# Designing a nanobody against a bacterial SRPBCC family protein

A lone arginine stands out in the site on this bacterial SRPBCC family protein: it is the only charged residue in a surface of mostly aliphatic and aromatic side chains. Here a nanobody is mutated against that surface, and each round is built on and compared with the best design so far, the current lead. All structures and binding effects are computed, and none is measured.

Target: MATRRLRFESYVEVTPTEAWAWVTSMKGISTEMHPYLRMTAPPGVTGIADLAFEPGMPLFRGRLLLGGVLPVGWTDLTLRELEPGRRFVEESPMSAMRQWRHERRIVEAHAGVDIIDQLDFEPRFGGWLTEAFVRRLFEHRHSVLRRALTPSLGGRASREKPA

Starting nanobody: EVQLVESGGGLVQAGESLRLSCAASGSLSSLNVMGWYRQPPGKQREGVAAILADIFSFYAESVKGRFAISKANAKNTVYLQMNSLRPEDTAVYYCKVETLDGDYWGQGTQVTVSS

Computed backbone of the complex, before any changes:
């Protein structure tokens, strides 16, 4: 069965530190996935970068809710690699996928950063429809990133890069 | 143990519409995909449209904007509204239900679009 591969990229005008804080926070992750998917986390978990990292050890088990309402399985959220402020690789066992690998990178660009997602996954069922859902989900996630990680008019001056 | 009953195919002229239906009997888990595949003459079966878990609808690029999939809440019945039909839409259309336990196919219904 062939592994499906997808790539997404967005430019956002925030610092690498601001981008990293958002994309690793549970609030940021949940905002990106709403309304397509909801992932639960244990009480007290506010971000994936705040937990003790050991490659291949699950950070926590989350339930997955399609459309925010339909329980469709679980994921053992697991980081394979973590480069704080720059990159993570998630390889998480989950009930709906034979394989799930998600790399997110933050790459400095002129006035901000590029956020790049690379996905490699193998659905347990649904084939082209699971790929279509994942594509729609990540297109949406990148739309949210571009809206959420922009300076407000009042905040833009305070978020410009230091000279 | 899911049985699928399809209806609504036939012969139509280019530009006309047809509506296919597929009733699923038996028990379905909430995580399912209900939808339509088609097999054009001499070609492999291809996906047309589907509903994931009664929440999200997806379409093949070739039918987007012309076909609409919907589901009736009472009886696990899925419909395919096919508008602005073209000769290349000629195919046997199959209802399919996909679950973690397995896939179930309908018998197929012929749709023929004459130019």
């Amino acid at each position: 069965m062939a592994t499906r591969r997808l790539r997404f990229e967005s430019y956002v005008e925030v610092t690498p530190t601001e981008a990293w804080a958002w994309v690793t926070s549970m609030k940021g992750i949940s905002t990106e996935m709403h309304p397509y998917l909801r992932m639960t986390a244990p009480p007290g978990v506010t971000g994936i970068a705040d937990l003790a990292f050991e490659p291949g050890m699950p950070l926590f088990r989350g339930r997955l809710l399609l459309g925010g309402v339909l329980p469709v399985g679980w994921t053992d959220l697991t980081l394979r690699e973590l480069e704080p402020g720059r990159r993570f690789v998630e390889e998480s066992p989950m009930s709906a996928m034979r394989q799930w690998r998600h790399e997110r990178r933050i790459v400095e660009a002129h006035a901000g950063v590029d956020i790049i997602d690379q996905l490699d996954f193998e659905p347990r069922f649904g084939g082209w429809l699971t790929e279509a859902f994942v594509r729609r989900l990540f297109e949406h996630r990148h739309s949210v990133l571009r809206r959420a990680l922009t300076p407000s008019l009042g905040g833009r001056a305070s978020r410009e890069k230091p000279a | 143990e899911v049985q699928l009953v399809e209806s609504g195919g036939g012969l139509v002229q280019a530009g006309e519409s047809l509506r296919l239906s597929c009733a699923a009997s038996g028990s379905l888990s909430s995580l399912n995909v209900m939808g339509w595949y088609r097999q054009p003459p001499g070609k492999q079966r291809e996906g047309v449209a589907a509903i994931l878990a009664d929440i999200f609808s997806f379409y093949a690029e070739s039918v987007k904007g012309r076909f609409a999939i919907s589901k009736a809440n009472a009886k696990n019945t899925v419909y395919l509204q096919m508008n602005s039909l073209r000769p290349e839409d000629t195919a046997v259309y199959y209802c399919k239900v996909e679950t973690l336990d397995g896939d179930y196919w309908g018998q197929g219904t012929q749709v023929t679009v004459s130019s």

Numbering runs sequentially along each chain and follows no antibody scheme. The target's site combines helical residues (Trp128, Leu129, Ala132, Phe133, Arg136), strand residues (Leu66, Val69, Leu70, Pro71) and loop residues (Pro35, Tyr36, Gly67). Mutations always belong to the binder.

## Round 1: F56W/S57E/L100Q

Problem: What do F56W/S57E in CDR2 and L100Q in CDR3 do?

Solution: They are predicted to diminish binding. In the starting binder, Phe56 rests against the target's Tyr36, Leu66, Gly67 and Phe133, Ser57's backbone hydrogen-bonds to target Arg136, and Leu100 meets target Phe125. The variant cannot be placed reliably, though extra bulk and polarity may suit these contacts poorly.

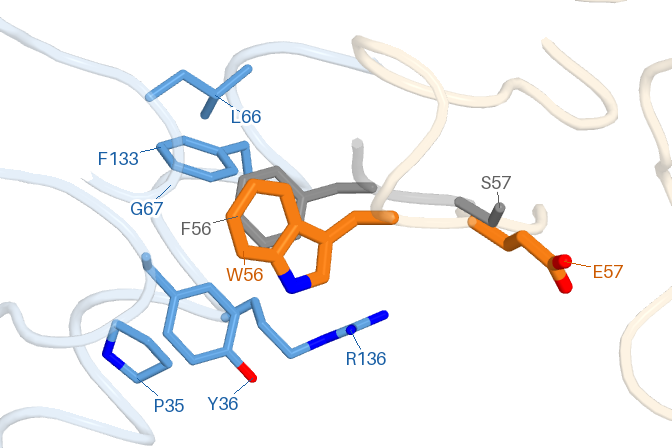
F56W/S57E near target Tyr36, Leu66 and Arg136, with old side chains gray, new ones orange and target residues blue. Only one of the repeated predictions is pictured each time, with dashes for its possible hydrogen bonds; the text follows the consensus of the predictions, so the two can differ.

## Round 2: V33T/S57F/L100P

Problem: How does V33T/S57F/L100P, which touches all three CDRs, fare?

Solution: It is expected to be a weaker binder, and its position is uncertain. Binder Val33 lies against target Phe125 and Leu129, where threonine would bring a hydroxyl to a greasy surface. Phe57 adds bulk beside the Arg136 bond, and Pro100 constrains CDR3. Any of these could be responsible.

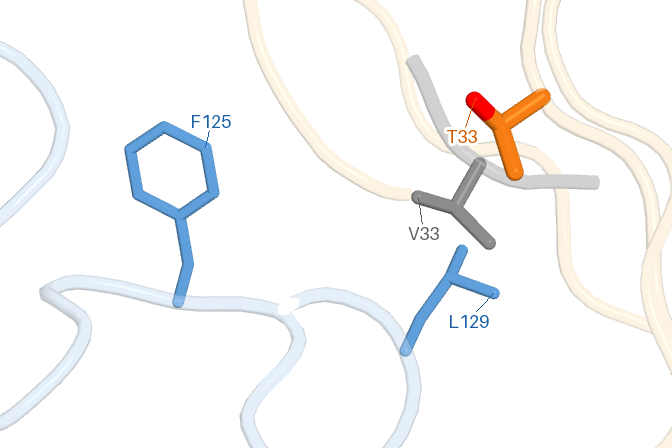
V33T beside target Phe125 and Leu129.

## Round 3: S30A/L31H/Y59W

Problem: What follows from S30A/L31H in CDR1 with Y59W in CDR2?

Solution: The set is predicted to be deleterious. Binder Ser30 contacts target Leu70, Leu31 contacts Val72 and Phe125, and Tyr59 only grazes Trp128. No dependable arrangement emerges for the variant, but histidine may be too polar for Leu31's neighbors.

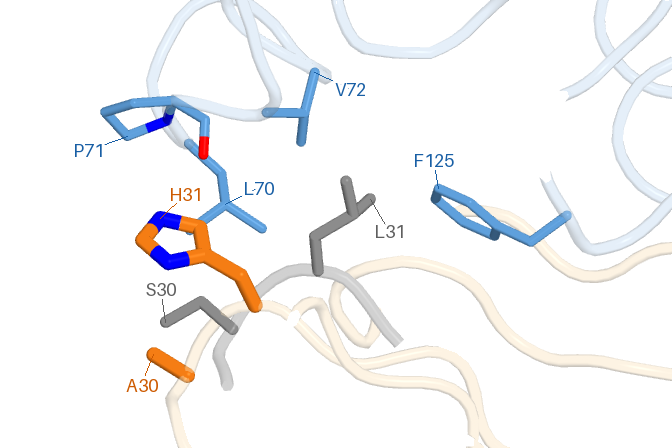
S30A/L31H near target Leu70, Val72 and Phe125.

## Round 4: S30R/D103E

Problem: What is the effect of S30R in CDR1 and D103E in CDR3?

Solution: The pair is predicted to boost binding and becomes the current lead. Arg30 lies against target Leu70 as serine did, perhaps using its long aliphatic stem. Neither acid at binder position 103 holds a lasting contact. Binder Glu98 also gains packing against target Phe125, but the credit cannot be divided between the mutations.

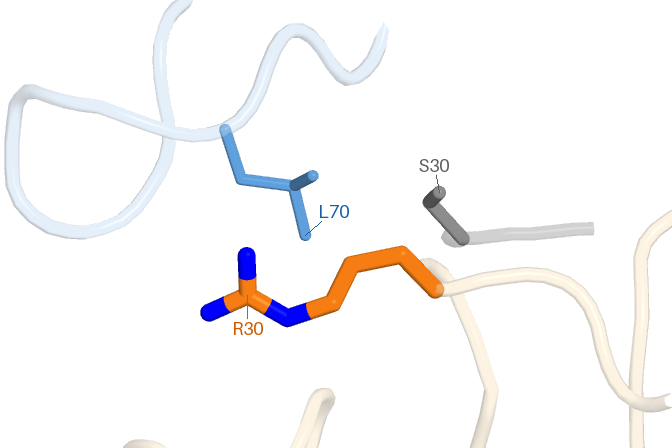
S30R beside target Leu70.

## Round 5: A53I/S57T

Problem: How do two beta-branched residues in CDR2, A53I/S57T, perform?

Solution: The variant is predicted to bind much more weakly. Binder Ala53 only brushes target Leu66 and Leu70, while Ser57 supplies the backbone bond to Arg136. Branching could disturb the loop, but without a trustworthy model the cause stays open.

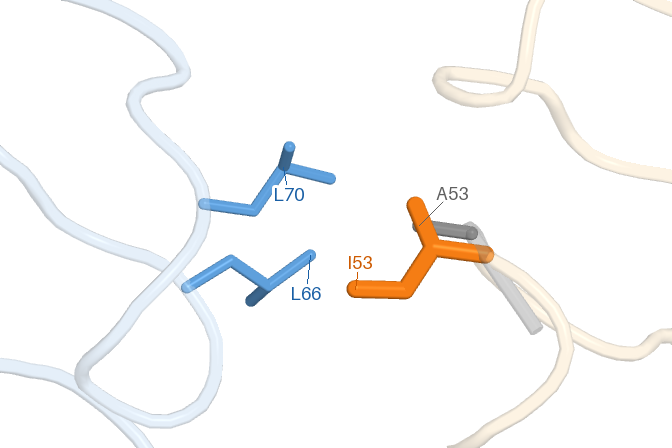
A53I near target Leu66 and Leu70.

## Round 6: V33I/A53I/S57T

Problem: What happens with the same pair plus a CDR1 mutation, V33I/A53I/S57T?

Solution: This is also expected to be a weaker binder than the lead, though by less. Binder Val33 contacts target Leu129, and isoleucine offers more nonpolar surface. The smaller loss hints that V33I helps in this background, although the docking remains unresolved.

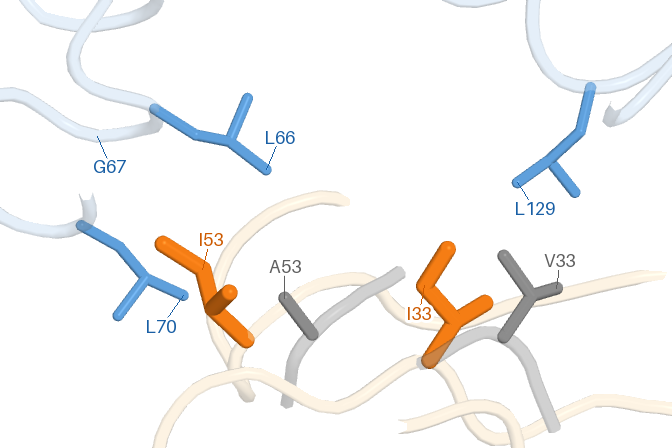
V33I/A53I near target Leu66, Leu70 and Leu129.

## Round 7: A50T/E98W

Problem: What does A50T in CDR2 do alongside E98W in CDR3?

Solution: The pair is predicted to be strongly deleterious. Binder Ala50 sits against target Leu129, and Glu98 lies on Phe125 while hydrogen-bonding to the backbone of Gly126. Tryptophan cannot accept a hydrogen bond as a carboxylate does, and threonine may crowd Leu129. No reliable structure distinguishes these possibilities.

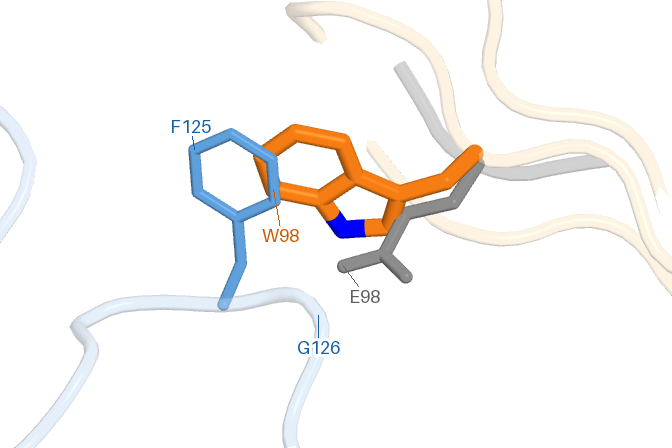
E98W near target Phe125 and Gly126, with the variant laid onto the earlier design's pose.

## Round 8: V33I/A53I/I55R

Problem: How does V33I/A53I/I55R, across CDR1 and CDR2, fare?

Solution: It is expected to be a much stronger binder and becomes the current lead. Ile53 packs against target Leu66 and Leu70, which alanine hardly reached, a natural match of aliphatic surfaces. Arg55 lies against target Pro35, whereas Ile55 met Leu66. Ile33 only skims Leu129.

Elsewhere, binder Phe56 gains target Pro35 but loses Phe133, and binder Leu100 gains Leu70. Binder Tyr37 and Glu98 stop packing against target Trp128 and Phe125, respectively. Round 6 shares both isoleucines, so the difference lies in adding Arg55, keeping Ser57, or both.

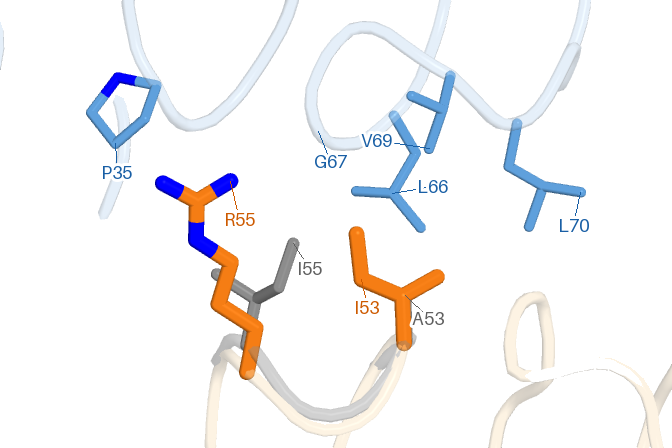
A53I/I55R near target Pro35, Leu66 and Leu70, with the old binder laid onto the new pose.

## Round 9: L31S/S57I/F58W

Problem: What comes of L31S in CDR1 with S57I/F58W in CDR2?

Solution: Binding is predicted to diminish sharply, and the complex is poorly defined. Binder Leu31 now contacts target Val69 and Leu70, which serine would cover less well. Binder Phe58 nestles among target Leu129, Ala132, Phe133 and Arg136, where tryptophan may not fit. Ile57 again alters the residue bonded to Arg136.

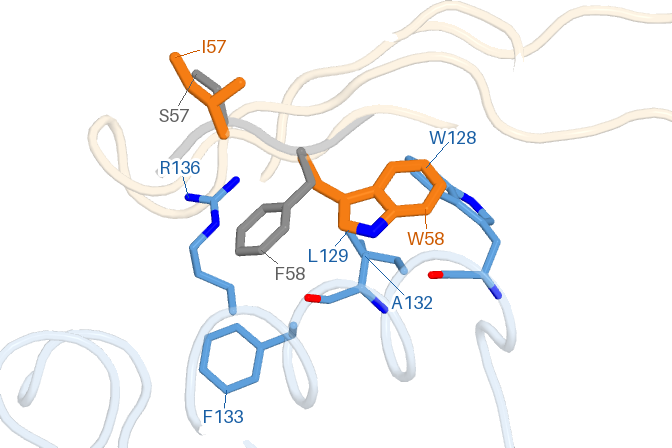
S57I/F58W near target Leu129, Phe133 and Arg136, with the variant laid onto the earlier design's pose.

## Round 10: A50W/I53L/L100Y

Problem: What do two aromatics and an isomer swap, A50W/I53L/L100Y, do?

Solution: The variant is predicted to bind far more weakly. Binder Ala50 sits against target Trp128 and Leu129, probably leaving little room for an indole. Ile53's packing on target Leu66 and Leu70, and Leu100's on Leu70, may also depend on shape. The new contacts cannot be established.

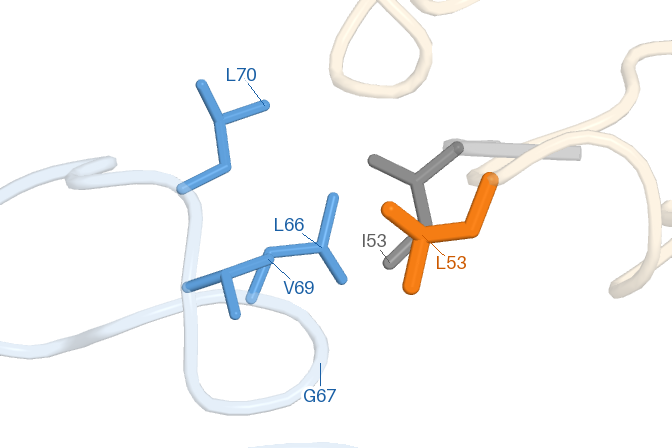
I53L near target Leu66 and Leu70, with the variant laid onto the earlier design's pose.

## Round 11: S57A/F58Y

Problem: S57A/F58Y removes one hydroxyl from CDR2 and adds another; what results?

Solution: The pair is predicted to be strongly deleterious, with no settled binding mode. Tyrosine may bury its hydroxyl where Phe58 meets target Leu129 and Phe133. Alanine could still make the backbone bond to Arg136, so any role for serine's side chain may be indirect, perhaps in shaping the loop.

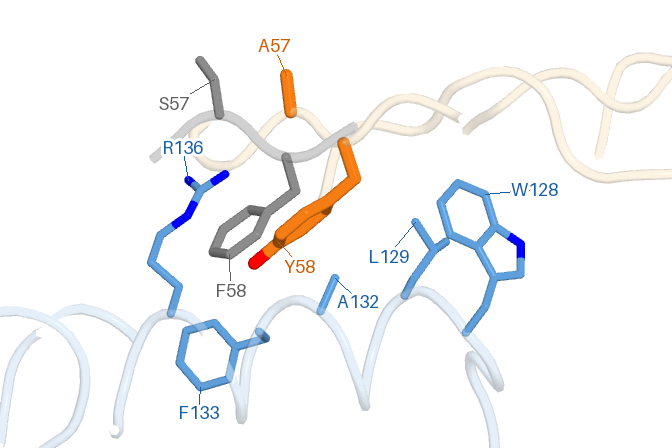
S57A/F58Y near target Leu129, Phe133 and Arg136.

## Round 12: F56L/S57A

Problem: How do two smaller CDR2 side chains, F56L/S57A, fare?

Solution: This is expected to be a much weaker binder, and its placement is unclear. Binder Phe56 spans target Pro35, Tyr36, Leu66 and Gly67, and leucine lacks its flat face. Since this round and the previous one share S57A, that mutation could account for both losses.

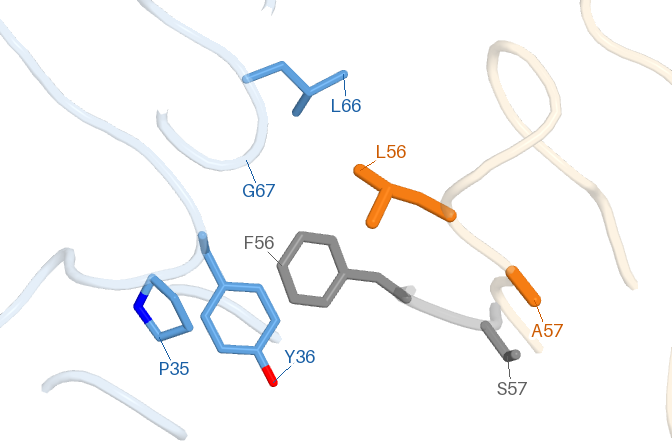
F56L/S57A near target Pro35, Tyr36, Leu66 and Gly67.

## Round 13: F56V/F58Q

Problem: What if F56V/F58Q replaces both CDR2 phenylalanines?

Solution: Binding is predicted to diminish greatly, even with Ser57 intact. No convincing complex is found. Valine probably covers less of the target's patch around Tyr36, and glutamine brings a polar amide to the largely nonpolar helix face.

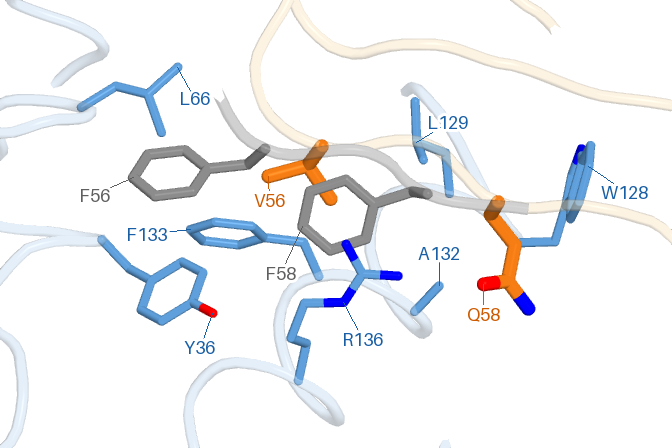
F56V/F58Q near target Tyr36, Leu66, Leu129 and Phe133.

## Round 14: A50V/R55Q/F58H

Problem: What does the CDR2 combination A50V/R55Q/F58H do?

Solution: It is predicted to bind much more weakly, and the binder shifts. Val50 retains alanine's contacts with target Trp128 and Leu129, while Gln55 loses Pro35 and only grazes Leu66. His58 hydrogen-bonds to Trp128 and packs against it and Ala132, but gives up Leu129, Phe133 and Arg136.

Binder Ile53 loses target Leu66, and Phe56 loses Pro35 and Gly67. Binder Leu31 gains target Val72 and Phe125, and Ile33 gains Phe125. The new contacts apparently cannot replace the CDR2 packing.

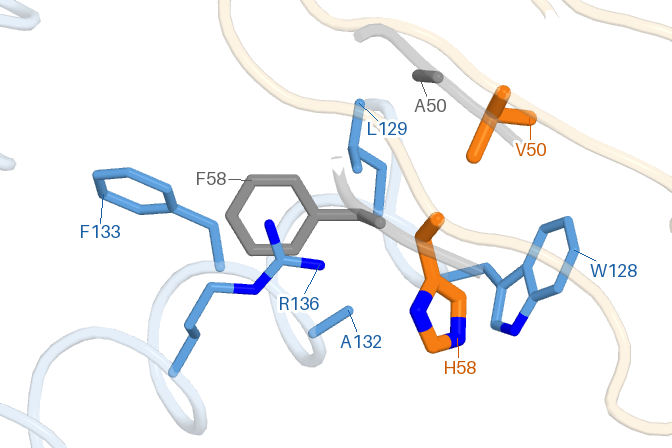
A50V/F58H near target Trp128, Leu129 and Ala132.

## Round 15: A50Y/F56I

Problem: What happens when A50Y/F56I adds one ring to CDR2 and removes another?

Solution: The exchange is predicted to be strongly deleterious and yields no reliable docking. Tyr50 may crowd target Trp128 and Leu129, while Ile56 may fit less well than phenylalanine against Pro35 and Tyr36.

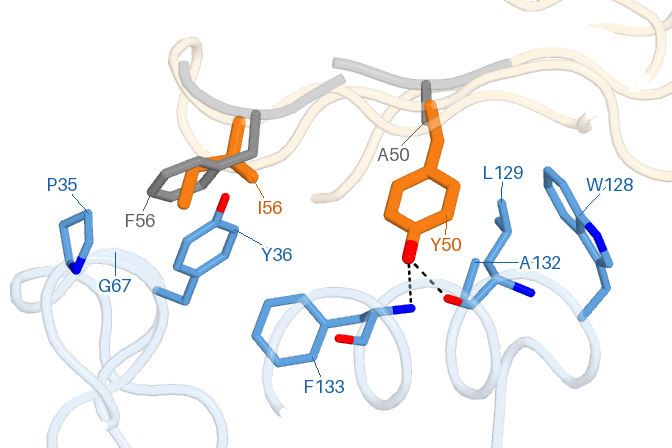
A50Y/F56I near target Pro35, Tyr36, Trp128 and Leu129.

## Round 16: L52V/R55N

Problem: How does shortening two CDR2 side chains with L52V/R55N work out?

Solution: The variant is expected to be a far weaker binder. Binder Leu52 bridges target Leu66, Leu129 and Phe133, whereas valine reaches only Leu66. Asn55 loses arginine's Pro35 contact without a steady replacement, and binder Leu100 leaves target Leu70. Reach seems to matter at one or both positions.

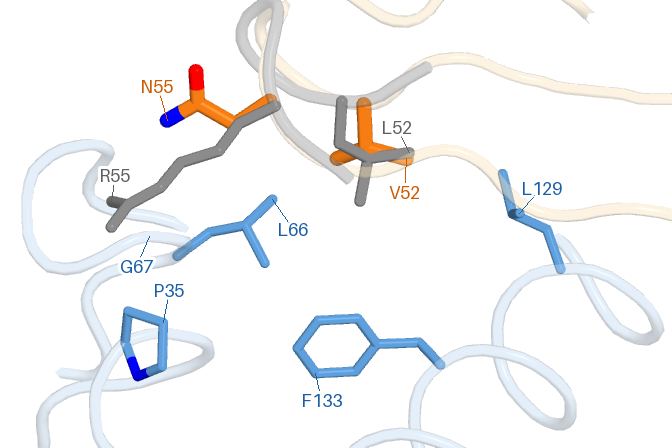
L52V/R55N near target Pro35, Leu66, Leu129 and Phe133.

## Round 17: L31Y/Y59R

Problem: What follows from L31Y in CDR1 and Y59R in CDR2?

Solution: The pair is predicted to be beneficial and becomes the current lead. Tyr31 contacts target Val69 and Leu70 as leucine did, perhaps with a broader face. Arg59, like the tyrosine before it, only brushes Trp128. The unchanged partners do not explain the gain, and neither mutation is tested alone.

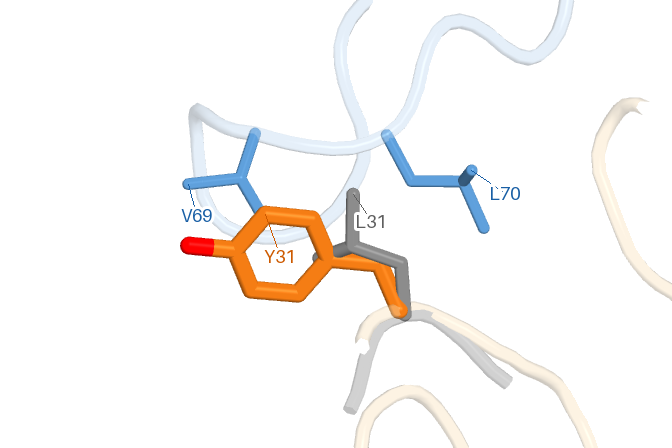
L31Y beside target Val69 and Leu70.

## What this target wants

The best design is that of round 17, carrying S30R/L31Y/V33I/A53I/I55R/Y59R/D103E. It is predicted to bind far more tightly than the starting nanobody, with a confidently modelled interface.

Final nanobody: EVQLVESGGGLVQAGESLRLSCAASGSLSRYNIMGWYRQPPGKQREGVAAILIDRFSFRAESVKGRFAISKANAKNTVYLQMNSLRPEDTAVYYCKVETLDGEYWGQGTQVTVSS

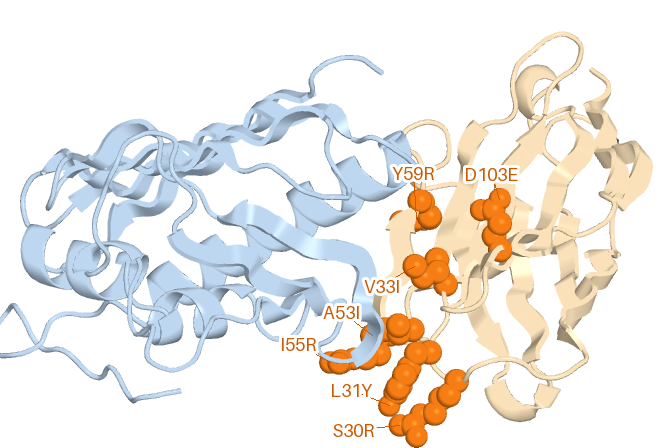
The final complex, with the target pale blue, the binder pale orange and side chains that differ from the start as orange spheres.

The predictions favor a mostly hydrophobic interface carried by CDR2. It has small Ala50 against target Trp128 and Leu129, and Leu52 bridging strand and helix. Phe56 covers the patch around target Pro35 and Tyr36, Phe58 lies along the helix, and Ser57 between them bonds to Arg136 through its backbone.

On the target's strand, the predictions favor substantial nonpolar surfaces: binder Ile33 and Ile53 against Leu66 and Leu70, Tyr31 against Val69 and Leu70, and Leu100 against Leu70 and Pro71. Arginines at binder positions 30, 55 and 59 accompany predicted gains, although none makes a steady contact in the final model.

The predictions disfavor enlarging Ala50, shortening Leu52 or Arg55, and replacing Phe56, Ser57, Phe58 or Leu100. Because every round combines mutations, these cautions rest on combinations, and any one substitution might be tolerated alone.